Editing a minibinder against a Rosaceae NB-ARC domain-containing protein

The target was an NB-ARC domain-containing protein from Rosaceae, possibly a single domain of it: MASCSKLDTLPHGMNLNSHEKLSIAYCNGLTPILEQGLSSNLTHLTIWKPYNCKPLSHWGLTLNRLTSLKELWLGGVDLRLSSFPPEGEEMLLPKSLIILNISDFPNLRHPSSQGYRFLTSLESLEICDCPKLEYFPEDLALSLTQLRIYDHCPVLRKRYKPGNAKDWAIIAHIPYIDIGDLPLEQ

The starting minibinder was: MYKKKKVLVLLPMEEDGKEVLAEVELEIDYEKKTVKAKYEYDGKIVEKEIPFESEFGKKLYELAKRLGR

The predicted pose of the binder on its target:
């Protein structure tokens, strides 16, 4: 038996179509917002820790239509997701994207195989609090100018440290790399 | 001296015993150890000071820090 998600309607008079930057946090469900449609003028979108949401695989047409989107932050939006973007969702992310931050995916283990191939404008990837994520989308390594991996990402930090020469070589040429916590005293 | 961070976010607030979705301006006040939340409800400006130690305050503090970077 399915539980009701309640984000009933947008408040009367609230017009999301006029926003270039939108941050949405702690909402019970996103269905009214996703069904209403977000403005194609949107350049910055943050969706932070909603609950009772549909799986991310159901968001695809909503996000892909954001043709002006430059910066996307997705935090804790699909707590069961094991691959980001979901497999089969190679067009989830808009091609205009310059900065992607993914955070708080407790069960994420792998990047999807095809989800990043059209992100030709992407310059910065930031990954935060993804404790089970085993590697980043390494096909991006040749085009990124910035990679940040921080907070609780222990498996990633173990893989991509300078002492781990084979894996480090995959990212070592990225101009700006910021991986994790301060090093222990050496 | 410190800098106050103001962020604008759409989030649920409690008014009159019900949850309402509001466009909220958040500001961390490190001196009072509160998150100030300012929004419009029923045609009037509402301002709440929410302690860091409360359950809601912890959420708003995390959010305001993250969005105000």
């Amino acid at each position: 038996m399915a539980s009701c998600s309640k984000l009933d309607t947008l408040p009367h008079g609230m017009n999301l179509n006029s926003h270039e930057k939108l941050s949405i946090a702690y909402c019970n469900g996103l269905t009214p917002i996703l069904e209403q449609g977000l403005s194609s003028n949107l350049t910055h979108l943050t969706i932070w820790k909603p609950y009772n949401c549909k799986p991310l695989s159901h968001w695809g047409l909503t996000l892909n239509r954001l043709t002006s989107l430059k910066e996307l932050w997705l935090g804790g939006v699909d707590l069961r997701l094991s691959s980001f973007p979901p497999e089969g969702e190679e067009m989830l992310l808009p091609k205009s994207l310059i900065i992607l931050n993914i955070s708080d995916f407790p069960n994420l283990r792998h990047p999807s195989s095809q989800g990043y191939r059209f992100l030709t404008s992407l310059e910065s990837l930031e990954i935060c609090d993804c404790p089970k994520l085993e590697y980043f989308p390494e096909d991006l390594a040749l085009s990124l100018t910035q990679l940040r991996i921080y907070d609780h990402c222990p498996v990633l930090r173990k893989r991509y440290k300078p002492g781990n020469a084979k894996d480090w070589a995959i990212i070592a040429h990225i101009p700006y790399i910021d991986i994790g916590d301060l090093p222990l005293e050496q | 001296m410190y800098k106050k961070k103001k962020v604008l976010v759409l989030l649920p607030m409690e008014e009159d015993g019900k949850e309402v979705l509001a466009e909220v301006e958040l500001e961390i006040d490190y001196e009072k150890k509160t998150v100030k939340a300012k929004y419009e409800y029923d045609g009037k400006i509402v301002e709440k000071e929410i302690p860091f130690e409360s359950e809601f305050g912890k959420k708003l503090y995390e959010l305001a820090k993250r969005l105000g970077r």

Every structure and outcome here was predicted by computation, and none rests on a binding measurement.

Design 1 made the binder edits Val9→Asp, Leu10→Val and Leu63→Trp. On the binder's first strand, Val9 had packed against target Ser23, Ile24 and Ala25, while Leu10 had formed backbone hydrogen bonds with Ser23 and Ala25. Helix residue Leu63 had touched target Ala25, Tyr26 and Trp48. The predicted effect was negative. Val10 kept the backbone bonds, but Asp9 only grazed Ser23. Trp63 reached further across the target while its neighbors Glu62 and Leu67 lost packing, which suggested crowding.

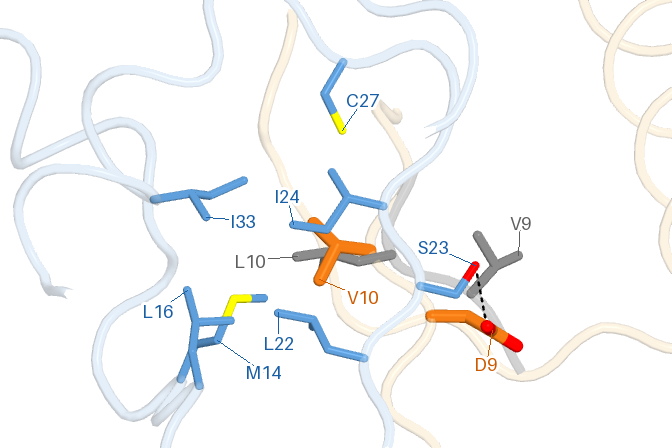
Leu10→Val and Val9→Asp are shown near target Met14, Ser23 and Ile24, with old side chains gray, new ones orange and target residues blue. The close-ups each come from a single predicted structure, whose polar contacts are dashed; the text goes by what most predictions agree on, which may be fewer bonds.

Design 2 returned to the start with Lys59→Gln, Leu63→Asp and Leu67→Thr in the helix, and Arg69→Lys just beyond it. Lys59 had touched target Tyr26, Leu63 the patch around Trp48, and Leu67 Thr46, while Arg69 had paired with target Glu126. Here the predicted effect was strongly negative. No reliable binding arrangement emerged, perhaps because polar groups replaced two leucines that had covered a largely nonpolar surface.

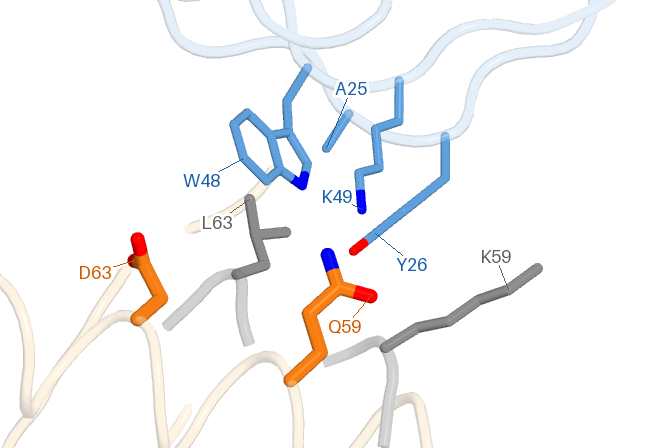
Leu63→Asp and Lys59→Gln are overlaid on the earlier pose, beside target Ala25, Tyr26 and Trp48.

Design 3 combined Pro12→Tyr, Leu21→Ile, Glu62→Ile and Arg66→Leu. Pro12 had rested on target Tyr26 and Leu21 on target Pro11. Glu62 and Arg66 had both lain against target Trp48, the former also making a salt bridge to Lys49 and the latter a hydrogen bond to Ser103. The predicted effect was again strongly negative, and the binder could not be placed with confidence. Isoleucine and leucine could not supply those polar interactions, one possible cause.

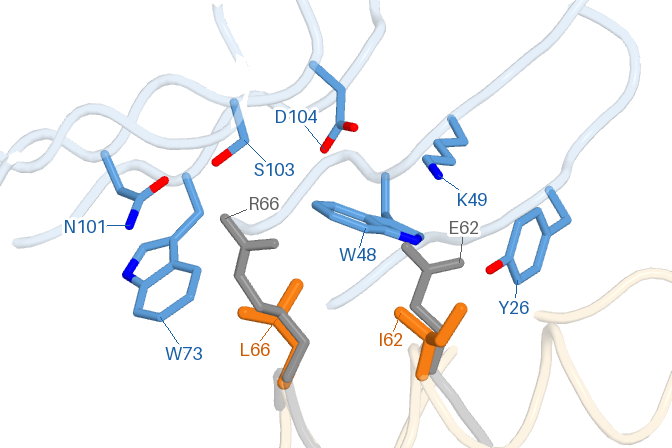
Arg66→Leu and Glu62→Ile are overlaid on the earlier pose, near target Trp48, Lys49 and Ser103.

Design 4 introduced Leu8→Asp, Glu23→Asp, Lys65→Arg and Arg66→Lys. Leu8 had brushed target Ser23, and Glu23 had hydrogen-bonded to target His19. Lys65 had lacked a stable partner, while Arg66 had touched target Trp48, Ser103 and Cys128. The predicted effect was positive, and this became the running best. In a shifted pose, Lys66 stayed on Trp48 and formed salt bridges with target Asp104 and Asp129, while Arg65 paired with target Asp151. Binder Asp23 met target Met14, and Leu67 reached Trp73. Matching basic side chains to the acidic loops probably helped, though no edit was tested alone.

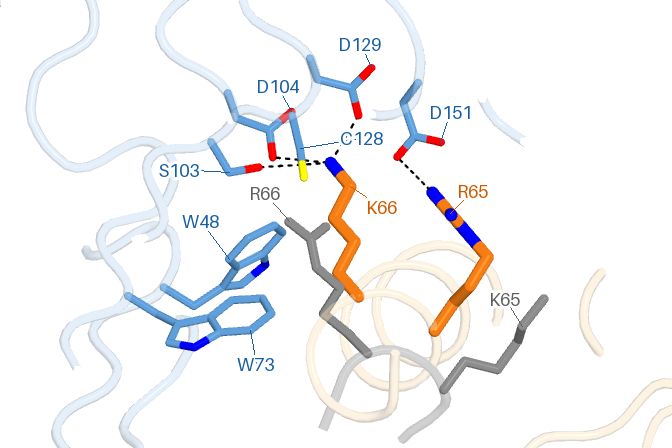
Arg66→Lys and Lys65→Arg are shown with target Trp48, Asp104, Asp129 and Asp151.

Design 5 applied Asp23→Ser, Glu40→Pro, Leu63→Ile and Lys66→Glu to that running best. Asp23 had touched target Met14, Glu40 had hydrogen-bonded to target His12, Leu63 had covered the Trp48 patch, and Lys66 had bridged two target aspartates. A large negative effect was predicted. The binder moved, Pro40 lost His12, and Ile63 no longer reached Trp48. Glu66 hydrogen-bonded to target Tyr150 but sat near Asp151, so the charge reversal likely traded attraction for repulsion.

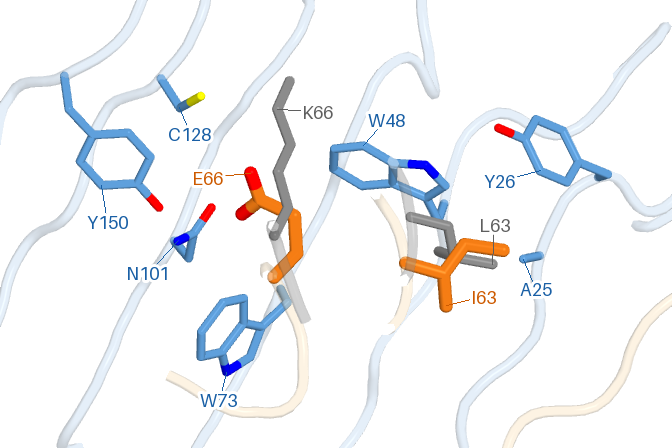
Lys66→Glu and Leu63→Ile are shown among target Tyr26, Trp48 and Tyr150.

Design 6 tried Val20→Thr, Glu62→Met and Arg69→Asn. Val20 had skimmed target Ala2, and Glu62 had touched target Trp48 and Lys49. Arg69 had by now settled on target Tyr150, forming a salt bridge with Asp151. The predicted effect was negative. The pose changed, Thr20 and Met62 held no lasting contacts, and Asn69 only brushed target Trp73 and Arg148. Arg65 also lost Asp151, so weaker charge pairing was a plausible explanation.

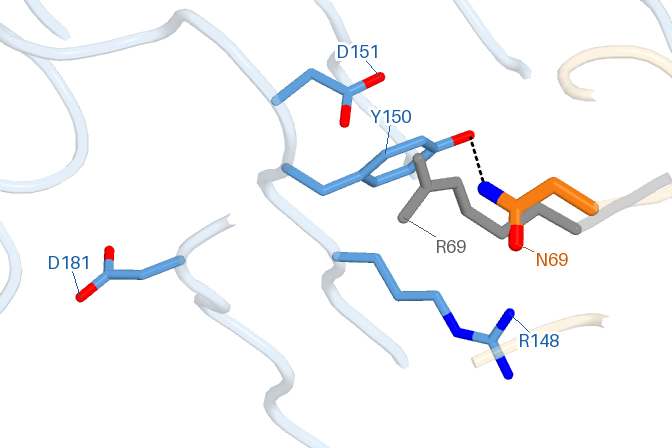
Arg69→Asn is shown near target Arg148, Tyr150 and Asp151.

Design 7 contained Leu21→Asn, Tyr41→Leu, Lys59→Pro and Leu63→Pro. Leu21 had packed on target Cys4, and Tyr41 had grazed His12. Lys59 had hydrogen-bonded to target Tyr26 and Tyr51, and Leu63 had touched Ala25, Tyr26 and Trp48. The predicted effect proved strongly negative. With the binder repositioned, Asn21 met target Leu7, Pro59 lost both hydrogen bonds, and Pro63 left Ala25. Proline cannot donate a backbone hydrogen bond, so two of them may have distorted the helix.

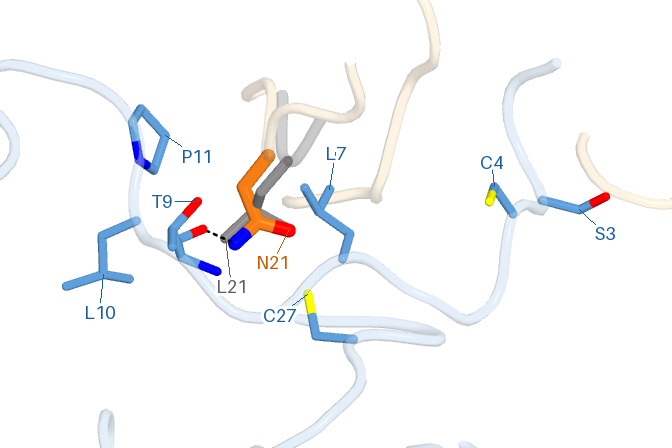
Leu21→Asn is shown near target Cys4, Leu7 and Pro11.

Design 8 made the edits Lys3→Ser, Leu10→Met and Ala22→Leu. Lys3 had made no lasting contact, and Ala22 had barely reached target Pro11. Binder Leu10 had packed against target Met14, Leu22 and Ile24. The predicted effect was positive, and all three edits entered the running best. Met10 preserved the backbone pairing and packed against Ile24 and the target's own Leu10, while the other two new residues had no steady partners. These contacts did not clearly explain the gain.

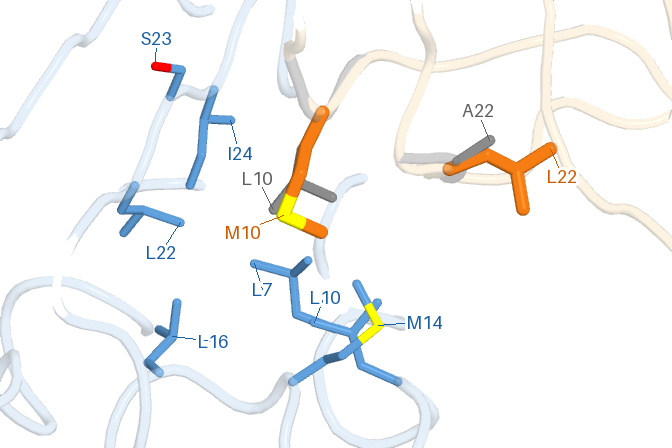
Leu10→Met and Ala22→Leu are shown beside target Leu10, Met14, Leu22 and Ile24.

Design 9 added Met1→Leu, Pro12→Val and Leu21→Met. Binder Met1 had held no steady contact, Pro12 had lain on target Tyr26, and Leu21 had touched target Cys4 and Leu7. Although all three positions stayed nonpolar, the predicted effect was strongly negative. No dependable pose was found. Proline's constrained backbone may have shaped the first strand in a way valine could not, but that edit was not isolated.

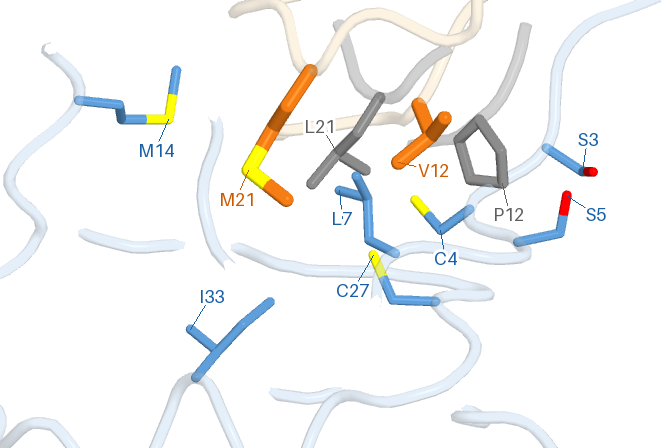
Leu21→Met and Pro12→Val are shown with target Cys4, Leu7 and Cys27.

Design 10 brought together Leu11→Ile, Lys59→Trp and Arg69→Leu. Leu11 had packed on target Ala25, Lys59 had engaged Tyr26 and Tyr51, and Arg69 had held Tyr150 and Asp151. The predicted effect was large and negative, leaving the binder's position uncertain. Leucine could not keep the salt bridge, and tryptophan may have fitted poorly beside the target tyrosines.

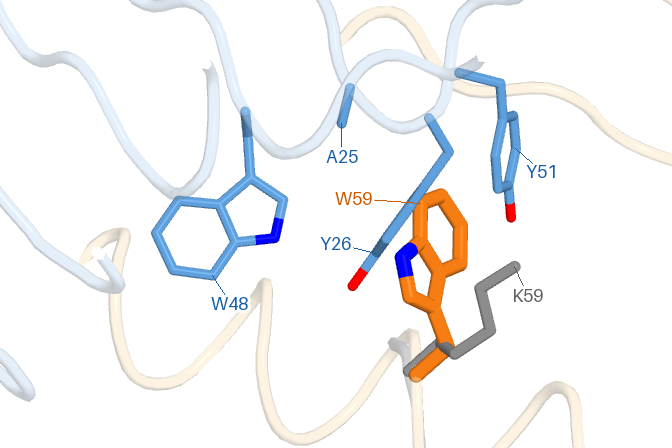
Lys59→Trp is overlaid on the earlier pose, beside target Tyr26, Trp48 and Tyr51.

Design 11 tested Ser3→Tyr, Val9→His and Glu19→Lys. Binder Ser3 had lacked a partner, Val9 had covered target Ser23 through Ala25, and Glu19 had touched target Ala2. This set had a strongly negative predicted effect. In an altered pose, Lys19 brushed target Thr9, and His9 hydrogen-bonded to Ser23 but lost Ile24 and Ala25. As with aspartate earlier, the replacement seemed unable to reproduce valine's compact fit against the strand.

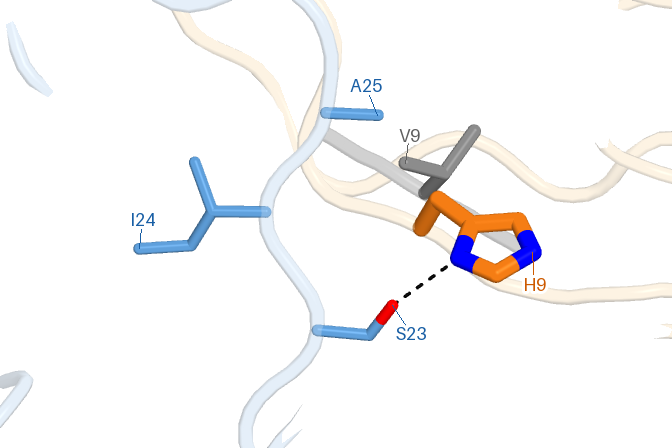
Val9→His is shown against target Ser23, Ile24 and Ala25.

Design 12 carried Met1→Lys, Pro12→Met, Glu19→Leu and Leu67→Pro. Met1 had lacked steady contacts, while Pro12, Glu19 and Leu67 had packed on target Tyr26, Ala2 and Trp73, respectively. The predicted effect was strongly negative. The modelling settled on no trustworthy arrangement, possibly because the edits disturbed both the first strand and the helix.

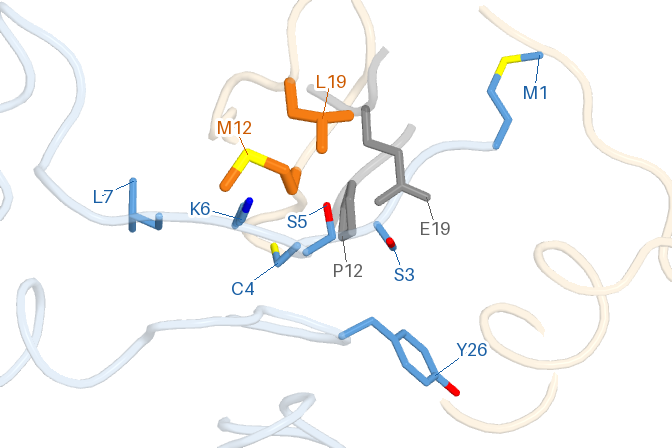
Pro12→Met and Glu19→Leu are shown near target Met1, Cys4 and Tyr26.

Design 13 made the edits Tyr2→His, Met10→Glu, Leu11→Gln and Glu19→Asp. Tyr2 had no regular partner, Met10 had packed on target Leu10 and Ile24, Leu11 on Ala25, and Glu19 on Ala2. Once more a large negative effect was predicted, with no credible placement. Burying glutamate and glutamine against nonpolar residues would cost them their contacts with water, which probably disfavored the strand pairing.

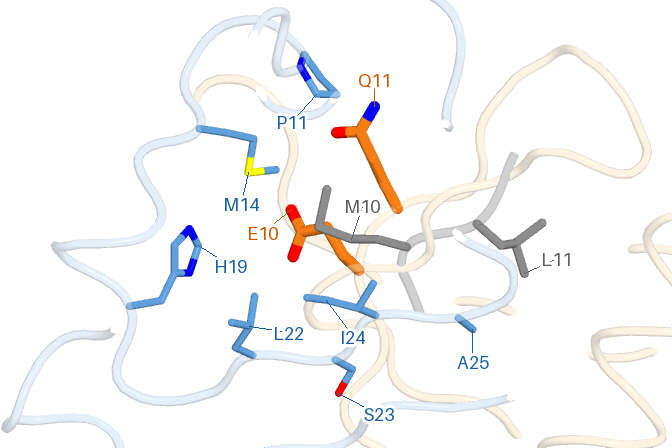
Met10→Glu and Leu11→Gln are shown beside target Met14, Ile24 and Ala25.

Design 14 combined Met1→Ser, Met10→Leu, Asp16→Glu and Glu62→Asp. Loop residues Met1 and Asp16 had made no lasting contacts. Met10 had touched target Leu10 and Ile24, and Glu62 had touched target Trp48 and Lys49. The predicted effect was positive, making this the running best. The restored leucine packed on target Pro11 and Ile24. Asp62 kept the Lys49 salt bridge but left Trp48, while binder Leu67 gained Trp48 and Leu21 gained target Cys27. Better packing may have contributed, though the responsible edit remained unclear.

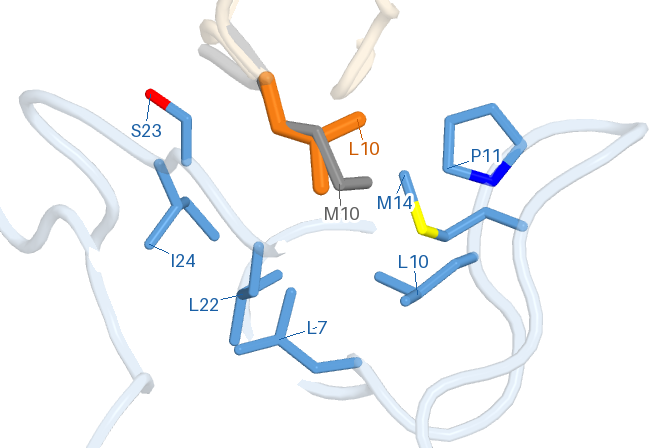
Met10→Leu is shown among target Leu10, Pro11 and Ile24.

Design 15 introduced Val9→Met, Pro12→Leu and Glu19→His. Val9 had lain along target Ser23 through Ala25, Pro12 on Tyr26, and Glu19 on target Met1. The predicted effect was strongly negative. Met9 only grazed Ser23, His19 moved to target Leu10, Cys27 and Asn28, and Leu12 took over the backbone bonds to Ser23 and Ala25. The strand had apparently slipped by two residues, suggesting that proline had helped fix its register.

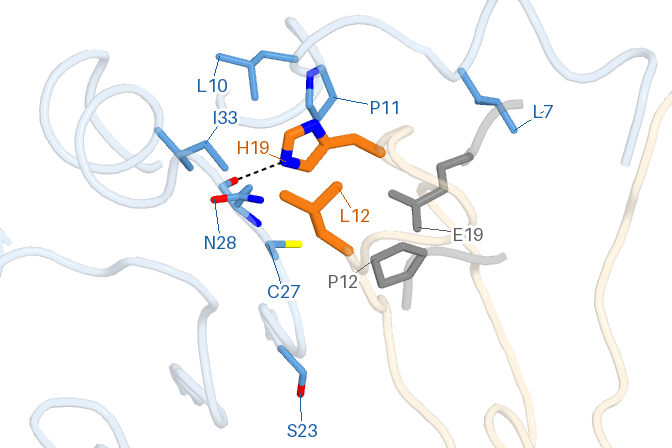
Pro12→Leu and Glu19→His are shown near target Ser23, Cys27 and Asn28, with the old binder laid onto the new pose.

Design 14 was the best overall, with a confidently modelled interface and a large predicted improvement over the start. It retained Met1→Ser, Lys3→Ser, Leu8→Asp, Asp16→Glu, Ala22→Leu, Glu23→Asp, Glu62→Asp, Lys65→Arg and Arg66→Lys.

Its sequence was: SYSKKKVDVLLPMEEEGKEVLLDVELEIDYEKKTVKAKYEYDGKIVEKEIPFESEFGKKLYDLARKLGR

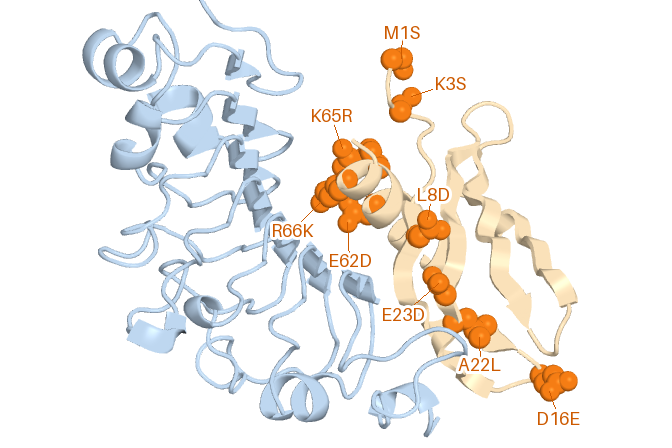
The whole final complex is shown with the target pale blue, the binder pale orange and side chains that differ from the start as orange spheres.

With the caution that edits always came in groups, the predictions favored a binder strand paired with target Ser23 through Ala25. That strand did best with valine at 9, leucine or methionine at 10, leucine at 11 and proline at 12, supported by binder Leu21 near target Cys4 and Cys27. On the helix, they favored Lys59 beside target Tyr26 and Tyr51, and leucines at 63 and 67 over the surface formed by Ala25, Trp48 and Trp73. Around that core they favored complementary charges: an acid at binder position 62 for target Lys49, lysine at 66 for Asp104 and Asp129, and arginines at 65 and 69 for Asp151. They disfavored designs that replaced Val9 or Pro12, put polar groups in place of the core leucines, added prolines to the helix, or removed or reversed those charges.